# A nanobody against an L-PSP/chorismate mutase-like protein

The target was an endoribonuclease L-PSP/chorismate mutase-like domain-containing protein from Hyphomicrobiales.

Target sequence: MNKFNLPDPVPANGNYTPYHIDGNLIYISGQLPIRDGKLVTTAGDNSFVEIAQLQMEIVTLNILSHVMSAVDGDKNRIKSCVKLTAYLVPPEGFFEHALISNIGSDMINDFLKPPQNHTRTTIGIKSLPLGSLVEADAIFKITE

Starting nanobody, with each chain numbered sequentially as shown: EVQLVESGGGLVQAGGSLRLSCVASGIDANIEYMAWYRQPPGNERDWVATIAISFIRYADSVKGRFTVSRDNAKNTLYLQMNSLEPEDTATYYCWDFLKKIWGQGTLVTVSS

Backbone model:
């Protein structure tokens, strides 16, 4: 079994599409850490990093699931990730954003094994839907 | 419908080792997103370790002494506990992040 069992694509919750193909680029809409219609989180009083790393993994699986859908399951059409953008809701005084987004970058690199890394932005924000601590979007390059 | 059952707890002297098991059973049981927590006597539950698809993370208090692993064929999560200290005395629980369920717990007592 592959290391990654991708989930079914999470449908868009609004008047937009989960992904859009323009030429050889796939734009993936912001993904939340949702599995089976529910926000994935920890039990009890876990720290921000403990929750957010888990959520970043789920978000990244949701991103990869959409990329695979966009290429009709043909993984060989996916050349690379161009950009990963992560949106975090960190506590006051937390400045180690890369600890969270590195989970996503490592997963994408392991999935695609590209010749070079993608570009990335990781920023803190006020809030996310459903009280999520992590959201991310991405751009991938494909064969036409 | 999913149930988690821990086992392997017991009494052990400081410096000793124990291996805990958590068996997941029922429809749609899986162990891809699991954690161990522990509740010391008279205290709240503390996070011990998380195992996910791409990472494993440990609480600072157990790093280097505890190892989490899983056997997907048996739907079983393990916690190998080495170099046990009296402070590790607690009821240990497994937690399923996707189903949001707890096991019943297994008691570990570490004597001086």
């Amino acid at each position: 079994m592959n290391k990654f069992n991708l989930p079914d694509p999470v449908p868009a919750n609004g008047n937009y599409t989960p992904y859009h193909i323009d030429g050889n680029l796939i734009y993936i809409s912001g993904q939340l850490p949702i599995r089976d219609g529910k926000l994935v989180t920890t039990a009890g009083d876990n720290s921000f990093v403990e929750i957010a790393q888990l959520q970043m993994e789920i978000v990244t699986l949701n991103i990869l699931s959409h990329v695979m859908s966009a290429v009709d399951g043909d993984k060989n059409r996916i050349k690379s990730c161009v950009k990963l953008t992560a949106y975090l809701v960190p506590p006051e005084g937390f400045f180690e954003h890369a600890l969270i987004s590195n989970i996503g970058s490592d997963m994408i690199n392991d999935f695609l094994k590209p010749p070079q890394n993608h570009t990335r932005t990781t920023i803190g924000i006020k809030s996310l839907p459903l009280g999520s601590l992590v959201e991310a979007d991405a751009i991938f390059k494909i064969t036409e | 419908e999913v149930q988690l059952v821990e086992s392997g707890g017991g009494l052990v002297q400081a410096g000793g080792s124990l291996r805990l098991s958590c068996v997941a059973s029922g429809i749609d049981a899986n162990i891809e997103y699991m954690a161990w927590y522990r509740q010391p006597p008279g205290n709240e539950r503390d996070w011990v370790a998380t195992i996910a698809i791409s990472f494993i993370r440990y609480a600072d208090s157990v790093k280097g002494r505890f190892t989490v692993s899983r056997d997907n064929a048996k739907n079983t999560l393990y916690l190998q506990m080495n170099s046990l200290e009296p402070e590790d005395t607690a009821t240990y629980y497994c937690w399923d992040f996707l189903k949001k369920i707890w096991g019943q717990g297994t008691l570990v007592t570490v004597s001086s």

All structures were computer models, and the effects on binding were predicted from them rather than measured.

## Trial 1: Phe55→Trp

Phe55, in the binder's CDR2, lay against the target's helical residues Gln53, Leu54, Glu57 and Ile103. With tryptophan in its place, computed binding went down. Trp55 hydrogen-bonded to target Glu57 and kept the other contacts, so the larger ring may simply have fitted less well.

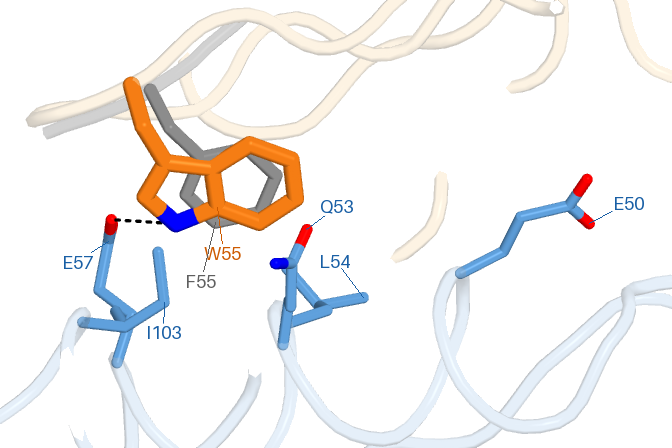
Phe55→Trp, with the old side chain in gray, the new one in orange, and target Glu50, Gln53, Leu54, Glu57 and Ile103 in blue. Dashes in these pictures mark polar contacts in a single prediction; the text goes by what most predictions agree on, which may be fewer bonds.

## Trial 2: Leu98→Tyr

In CDR3, Leu98 touched the target's loop residues Arg35 and Val40. Tyrosine here was predicted to be harmful. It stayed against target Arg35 and hydrogen-bonded to Asp36 but left Val40, suggesting that the polar bond did not repay the lost hydrophobic contact.

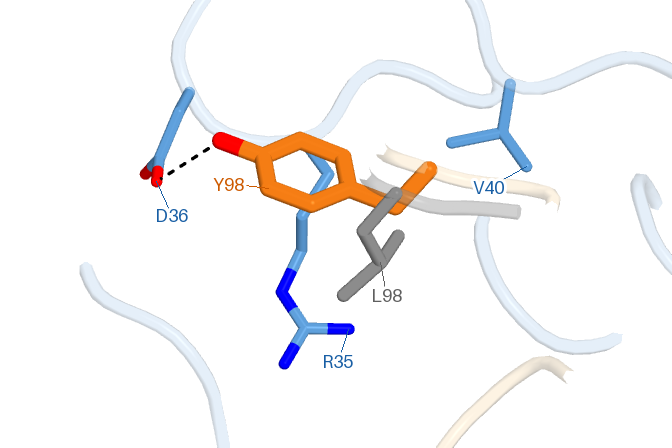
Leu98→Tyr beside target Arg35, Asp36 and Val40.

## Trial 3: Phe55→Thr

Threonine replaced binder Phe55, whose ring covered target Gln53, Leu54, Glu57 and Ile103. Computed binding fell sharply. The nanobody could not be placed reliably, plausibly because a short polar side chain could not supply the ring's broad nonpolar surface.

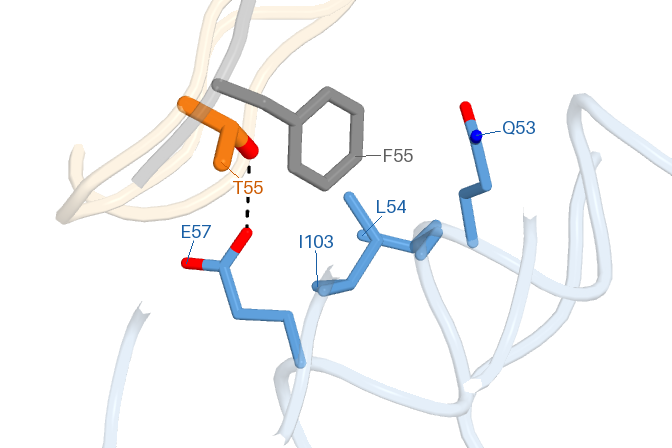
Phe55→Thr with target Gln53, Leu54, Glu57 and Ile103.

## Trial 4: Ile53→His

Ile53 of CDR2 rested on target Lys3 and Phe4, while its backbone hydrogen-bonded to target Glu57. The substitution to histidine was predicted to be very harmful. No dependable binding geometry emerged, so a need for an aliphatic side chain here was only an inference.

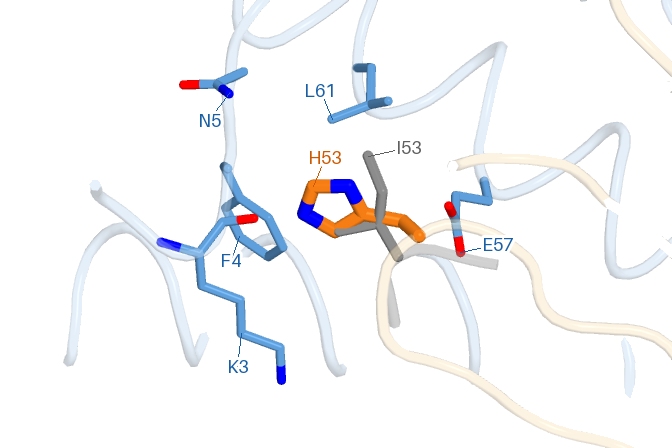
Ile53→His, superimposed on the parent's pose, near target Lys3, Phe4, Glu57 and Leu61.

## Trial 5: Tyr33→His

Tyr33 of CDR1 contacted target Leu54, Glu57 and Ile58 and hydrogen-bonded to the glutamate. Computed binding went up with histidine, and this variant became the parent sequence.

His33 kept the bond to target Glu57 and the contact with Ile58, while binder Ile53 gained packing against target Glu57 and Leu61. The smaller ring may have let CDR2 settle closer while still serving as a hydrogen-bond donor.

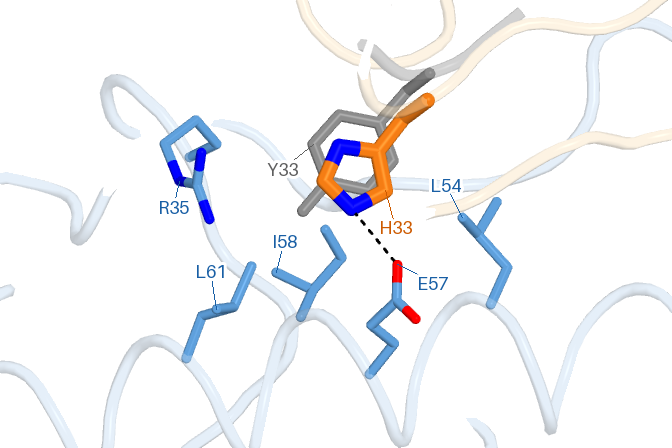
Tyr33→His among target Leu54, Glu57, Ile58 and Leu61.

## Trial 6: Glu32→Asp

Glu32 of CDR1 only grazed target Asn5. Shortening it to aspartate was predicted to be helpful, and the substitution joined His33 in the parent sequence. Asp32 had the same charge and the same faint contact, which left the gain unexplained.

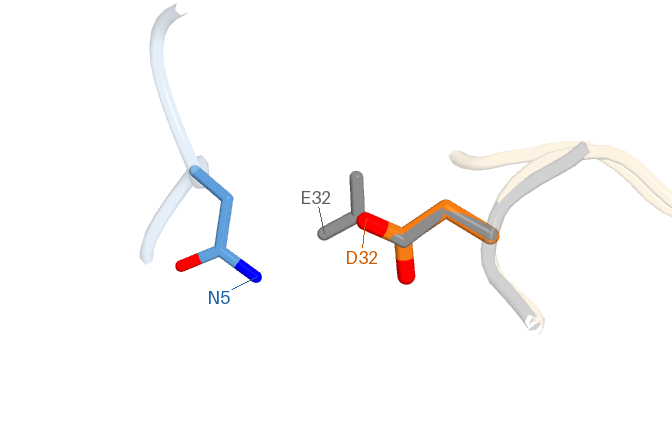
Glu32→Asp next to target Asn5.

## Trial 7: His33→Ser and Lys100→Glu

Binder His33 bonded to target Glu57 and touched Ile58, while Lys100 of CDR3 hydrogen-bonded to the backbone of target Leu39. When they became serine and glutamate, respectively, computed binding went down.

Ser33 scarcely reached target Glu57, and Glu100 traded the backbone bond for a salt bridge with target Lys38. The lost interactions probably outweighed the new ion pair, although neither substitution could be blamed alone.

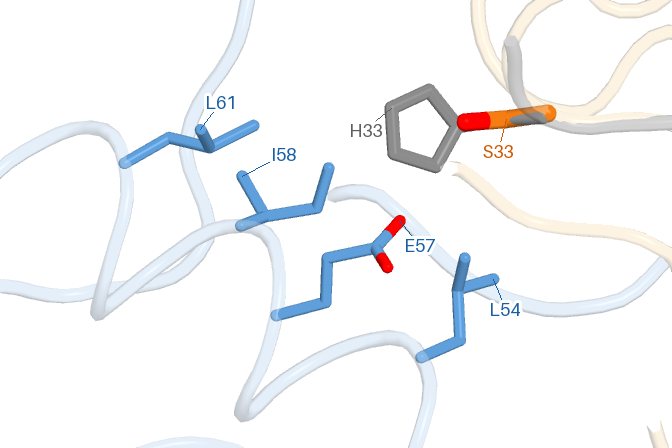
His33→Ser with target Leu54, Glu57, Ile58 and Leu61.

## Trial 8: Ala52→Phe

Ala52 of CDR2 made only glancing contact with target Glu57. Phenylalanine was predicted to be severely harmful. Its ring reached target Gln53, Leu54 and Glu57, but the nanobody moved. Framework Tyr37 lost its packing and hydrogen bond with target Ala43, and framework Trp47 parted from target Asn46. The added bulk seemed to have levered the framework away.

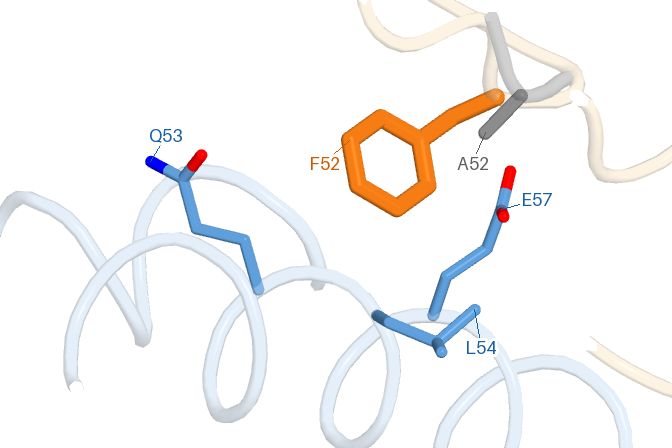
Ala52→Phe against target Gln53, Leu54 and Glu57.

## Trial 9: Arg57→His

Arg57 of CDR2 brushed target Val49, Glu50 and Gln53. Histidine was predicted to be harmless but brought no clear benefit, so the parent sequence kept arginine. His57 lay against target Glu50 and hydrogen-bonded to Gln53, and binder His33 picked up target Leu54. Added contacts were thus no guarantee of better computed binding.

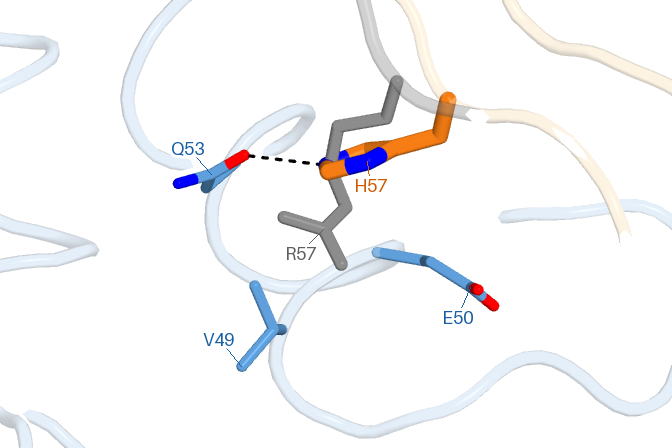
Arg57→His near target Val49, Glu50 and Gln53.

## Trial 10: Phe97→Leu

Phe97 of CDR3 bridged Thr42 in a target loop and Leu54 in a target helix. Leucine lowered computed binding. It touched the same partners, so the contacts gave no explanation, though a flat ring may have filled the space better.

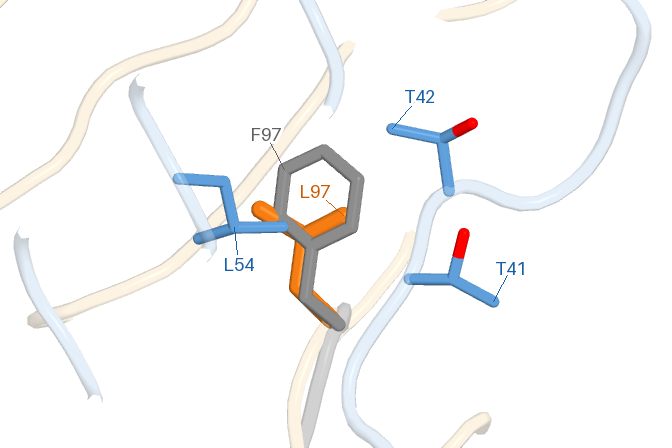
Phe97→Leu beside target Thr41, Thr42 and Leu54.

## Trial 11: Phe55→Arg

Arginine replaced binder Phe55 on the patch formed by target Gln53, Leu54, Glu57 and Ile103. Computed binding dropped steeply.

Of that patch, Arg55 held only Gln53, to which it hydrogen-bonded. Binder Thr50 gained a bond to target Glu50, but binder Ile53 lost its packing on target Glu57. A flexible, charged side chain was probably a poor cover for the target's leucine and isoleucine.

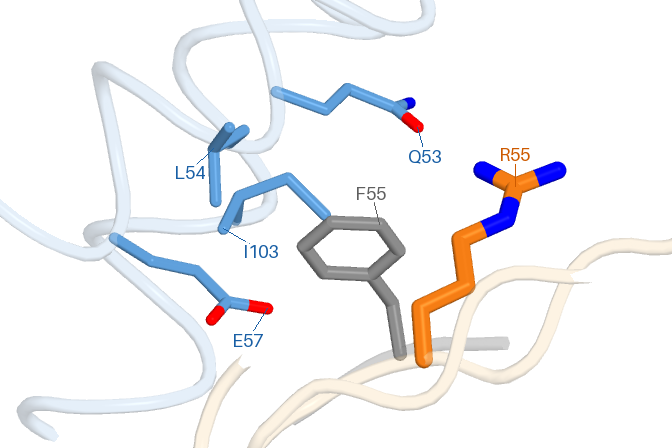
Phe55→Arg with target Gln53, Leu54, Glu57 and Ile103.

## Trial 12: His33→Phe

Binder His33, which hydrogen-bonded to target Glu57 and leaned on Ile58, was changed to phenylalanine. The substitution was predicted to be harmful. Phe33 spread over target Leu54, Glu57, Ile58 and Leu61 but could donate no hydrogen bond, and binder Ile53 no longer packed against the glutamate. A compact donor appeared to matter more here than wide nonpolar coverage.

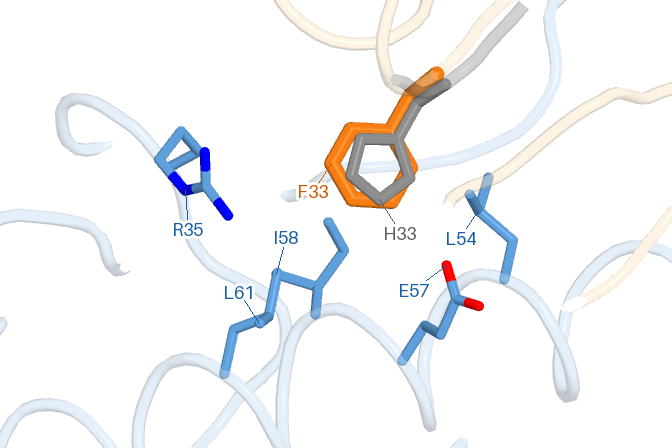
His33→Phe among target Leu54, Glu57, Ile58 and Leu61.

## Trial 13: Arg57→Ser and Phe97→Tyr

Binder Arg57 skimmed target Val49, Glu50 and Gln53, and binder Phe97 sat on target Thr42 and Leu54. With serine and tyrosine in their respective places, computed binding went up, and both entered the parent sequence.

Ser57 made no lasting contact with the target, while Tyr97 kept the old ring's partners. Removing a long, little-used side chain or adding a hydroxyl to the ring could have helped, but neither was tried alone.

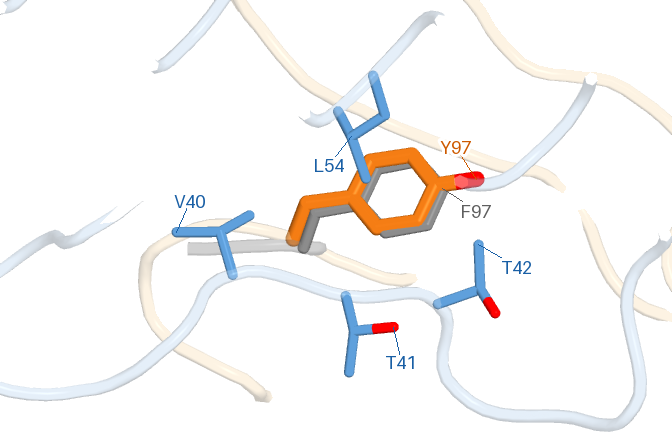
Phe97→Tyr beside target Val40, Thr41, Thr42 and Leu54.

## Trial 14: Ile53→Arg and Phe55→Met

Binder Ile53 now touched target Phe4, Glu57 and Leu61, and binder Phe55 still covered target Gln53, Leu54, Glu57 and Ile103. Changing them to arginine and methionine was predicted to be very harmful. The complex could not be modelled with any certainty. Both positions had been sensitive before, and either substitution might have been responsible.

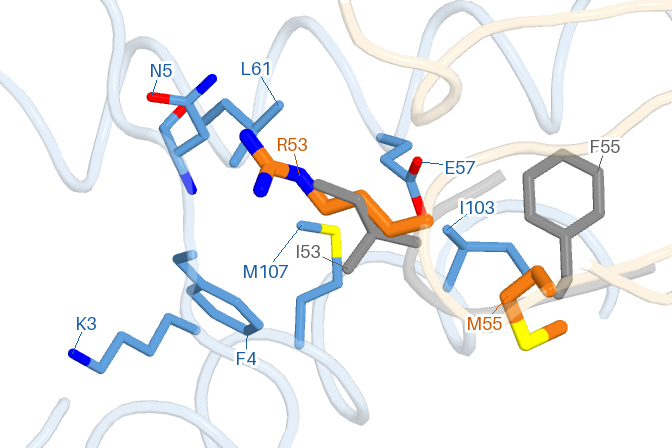
Ile53→Arg and Phe55→Met, superimposed on the parent's pose, near target Phe4, Glu57, Leu61, Ile103 and Met107.

## Trial 15: Ile53→Lys

Lysine alone replaced binder Ile53, which lay against target Phe4, Glu57 and Leu61 and bonded to the glutamate through its backbone. Computed binding went far down, and the nanobody had no well-defined placement. Despite the nearby negative charge, this site seemed to call for a nonpolar side chain, consistent with the histidine and arginine variants.

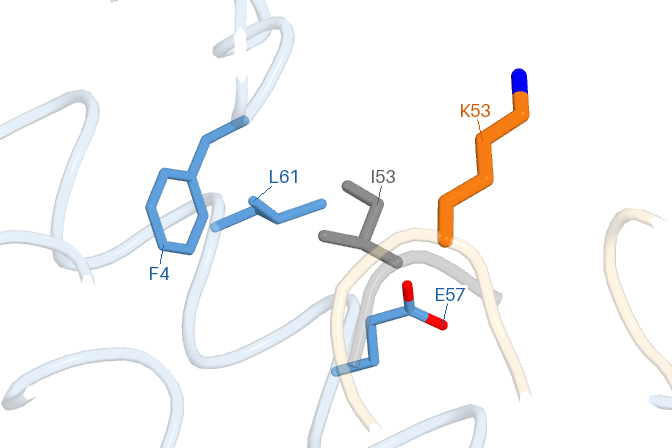
Ile53→Lys with target Phe4, Glu57 and Leu61.

## Trial 16: Ala52→Ser and Tyr97→Asp

Binder Ala52 lay just within reach of target Glu57, and binder Tyr97 spanned target Thr42 and Leu54. Together, serine and aspartate at these positions were predicted to be strongly harmful.

Ser52 lightly touched target Leu54 and Glu57, while Asp97 kept target Leu54 but lost Thr42. Exchanging a ring for a charge beside a leucine was a plausible cause, though the serine could also have contributed.

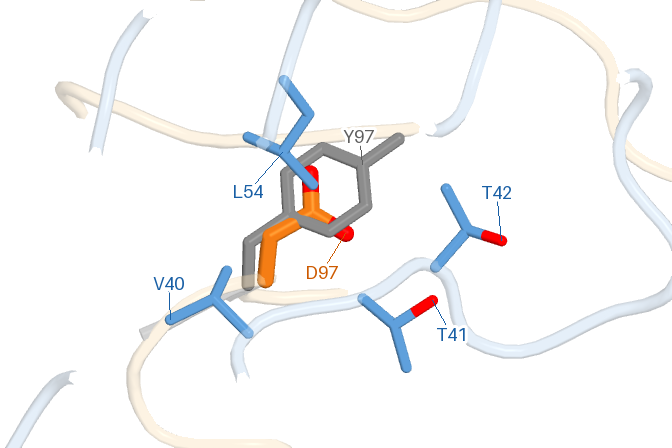
Tyr97→Asp beside target Val40, Thr41, Thr42 and Leu54.

## The best design and what the target favored

The best design was the parent sequence from trial 13: EVQLVESGGGLVQAGGSLRLSCVASGIDANIDHMAWYRQPPGNERDWVATIAISFISYADSVKGRFTVSRDNAKNTLYLQMNSLEPEDTATYYCWDYLKKIWGQGTLVTVSS

It carried Glu32→Asp, Tyr33→His, Arg57→Ser and Phe97→Tyr. Its computed binding was far better than that of the starting nanobody, and its interface was modelled with confidence.

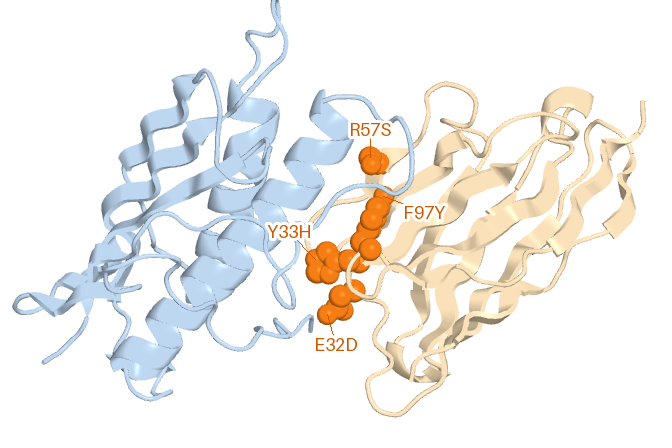
The final complex, with the target in pale blue, the binder in pale orange, and the substituted side chains as orange spheres.

The predictions favored a binder that surrounded target Glu57 with hydrogen-bond donors and covered the nonpolar surface nearby. The donors were the compact ring of His33, the Ser54 side chain, and the backbones of Ile53 and Ser54. For the nonpolar surface, they favored aliphatic Ile53 against target Phe4 and Leu61, Phe55 against target Leu54 and Ile103, and an aromatic ring at binder position 97 across target Thr42 and Leu54.

Along the target loop, the favored design set Leu98 against target Val40 and bonded Lys100 to the backbone of target Leu39. Binder Tyr37, Trp95 and Trp102 gathered around target Ala43, and binder Trp47 met target Asn46 and Glu50, though these aromatic residues were never varied. At the binder's periphery, aspartate was preferred to glutamate at position 32, and position 57 needed no steady contact.

The predictions disfavored bulk at binder position 52, polar or charged side chains at 53 and 55, and loss of the donor at 33. A new hydrogen bond or salt bridge did not raise computed binding when it came at the expense of established packing.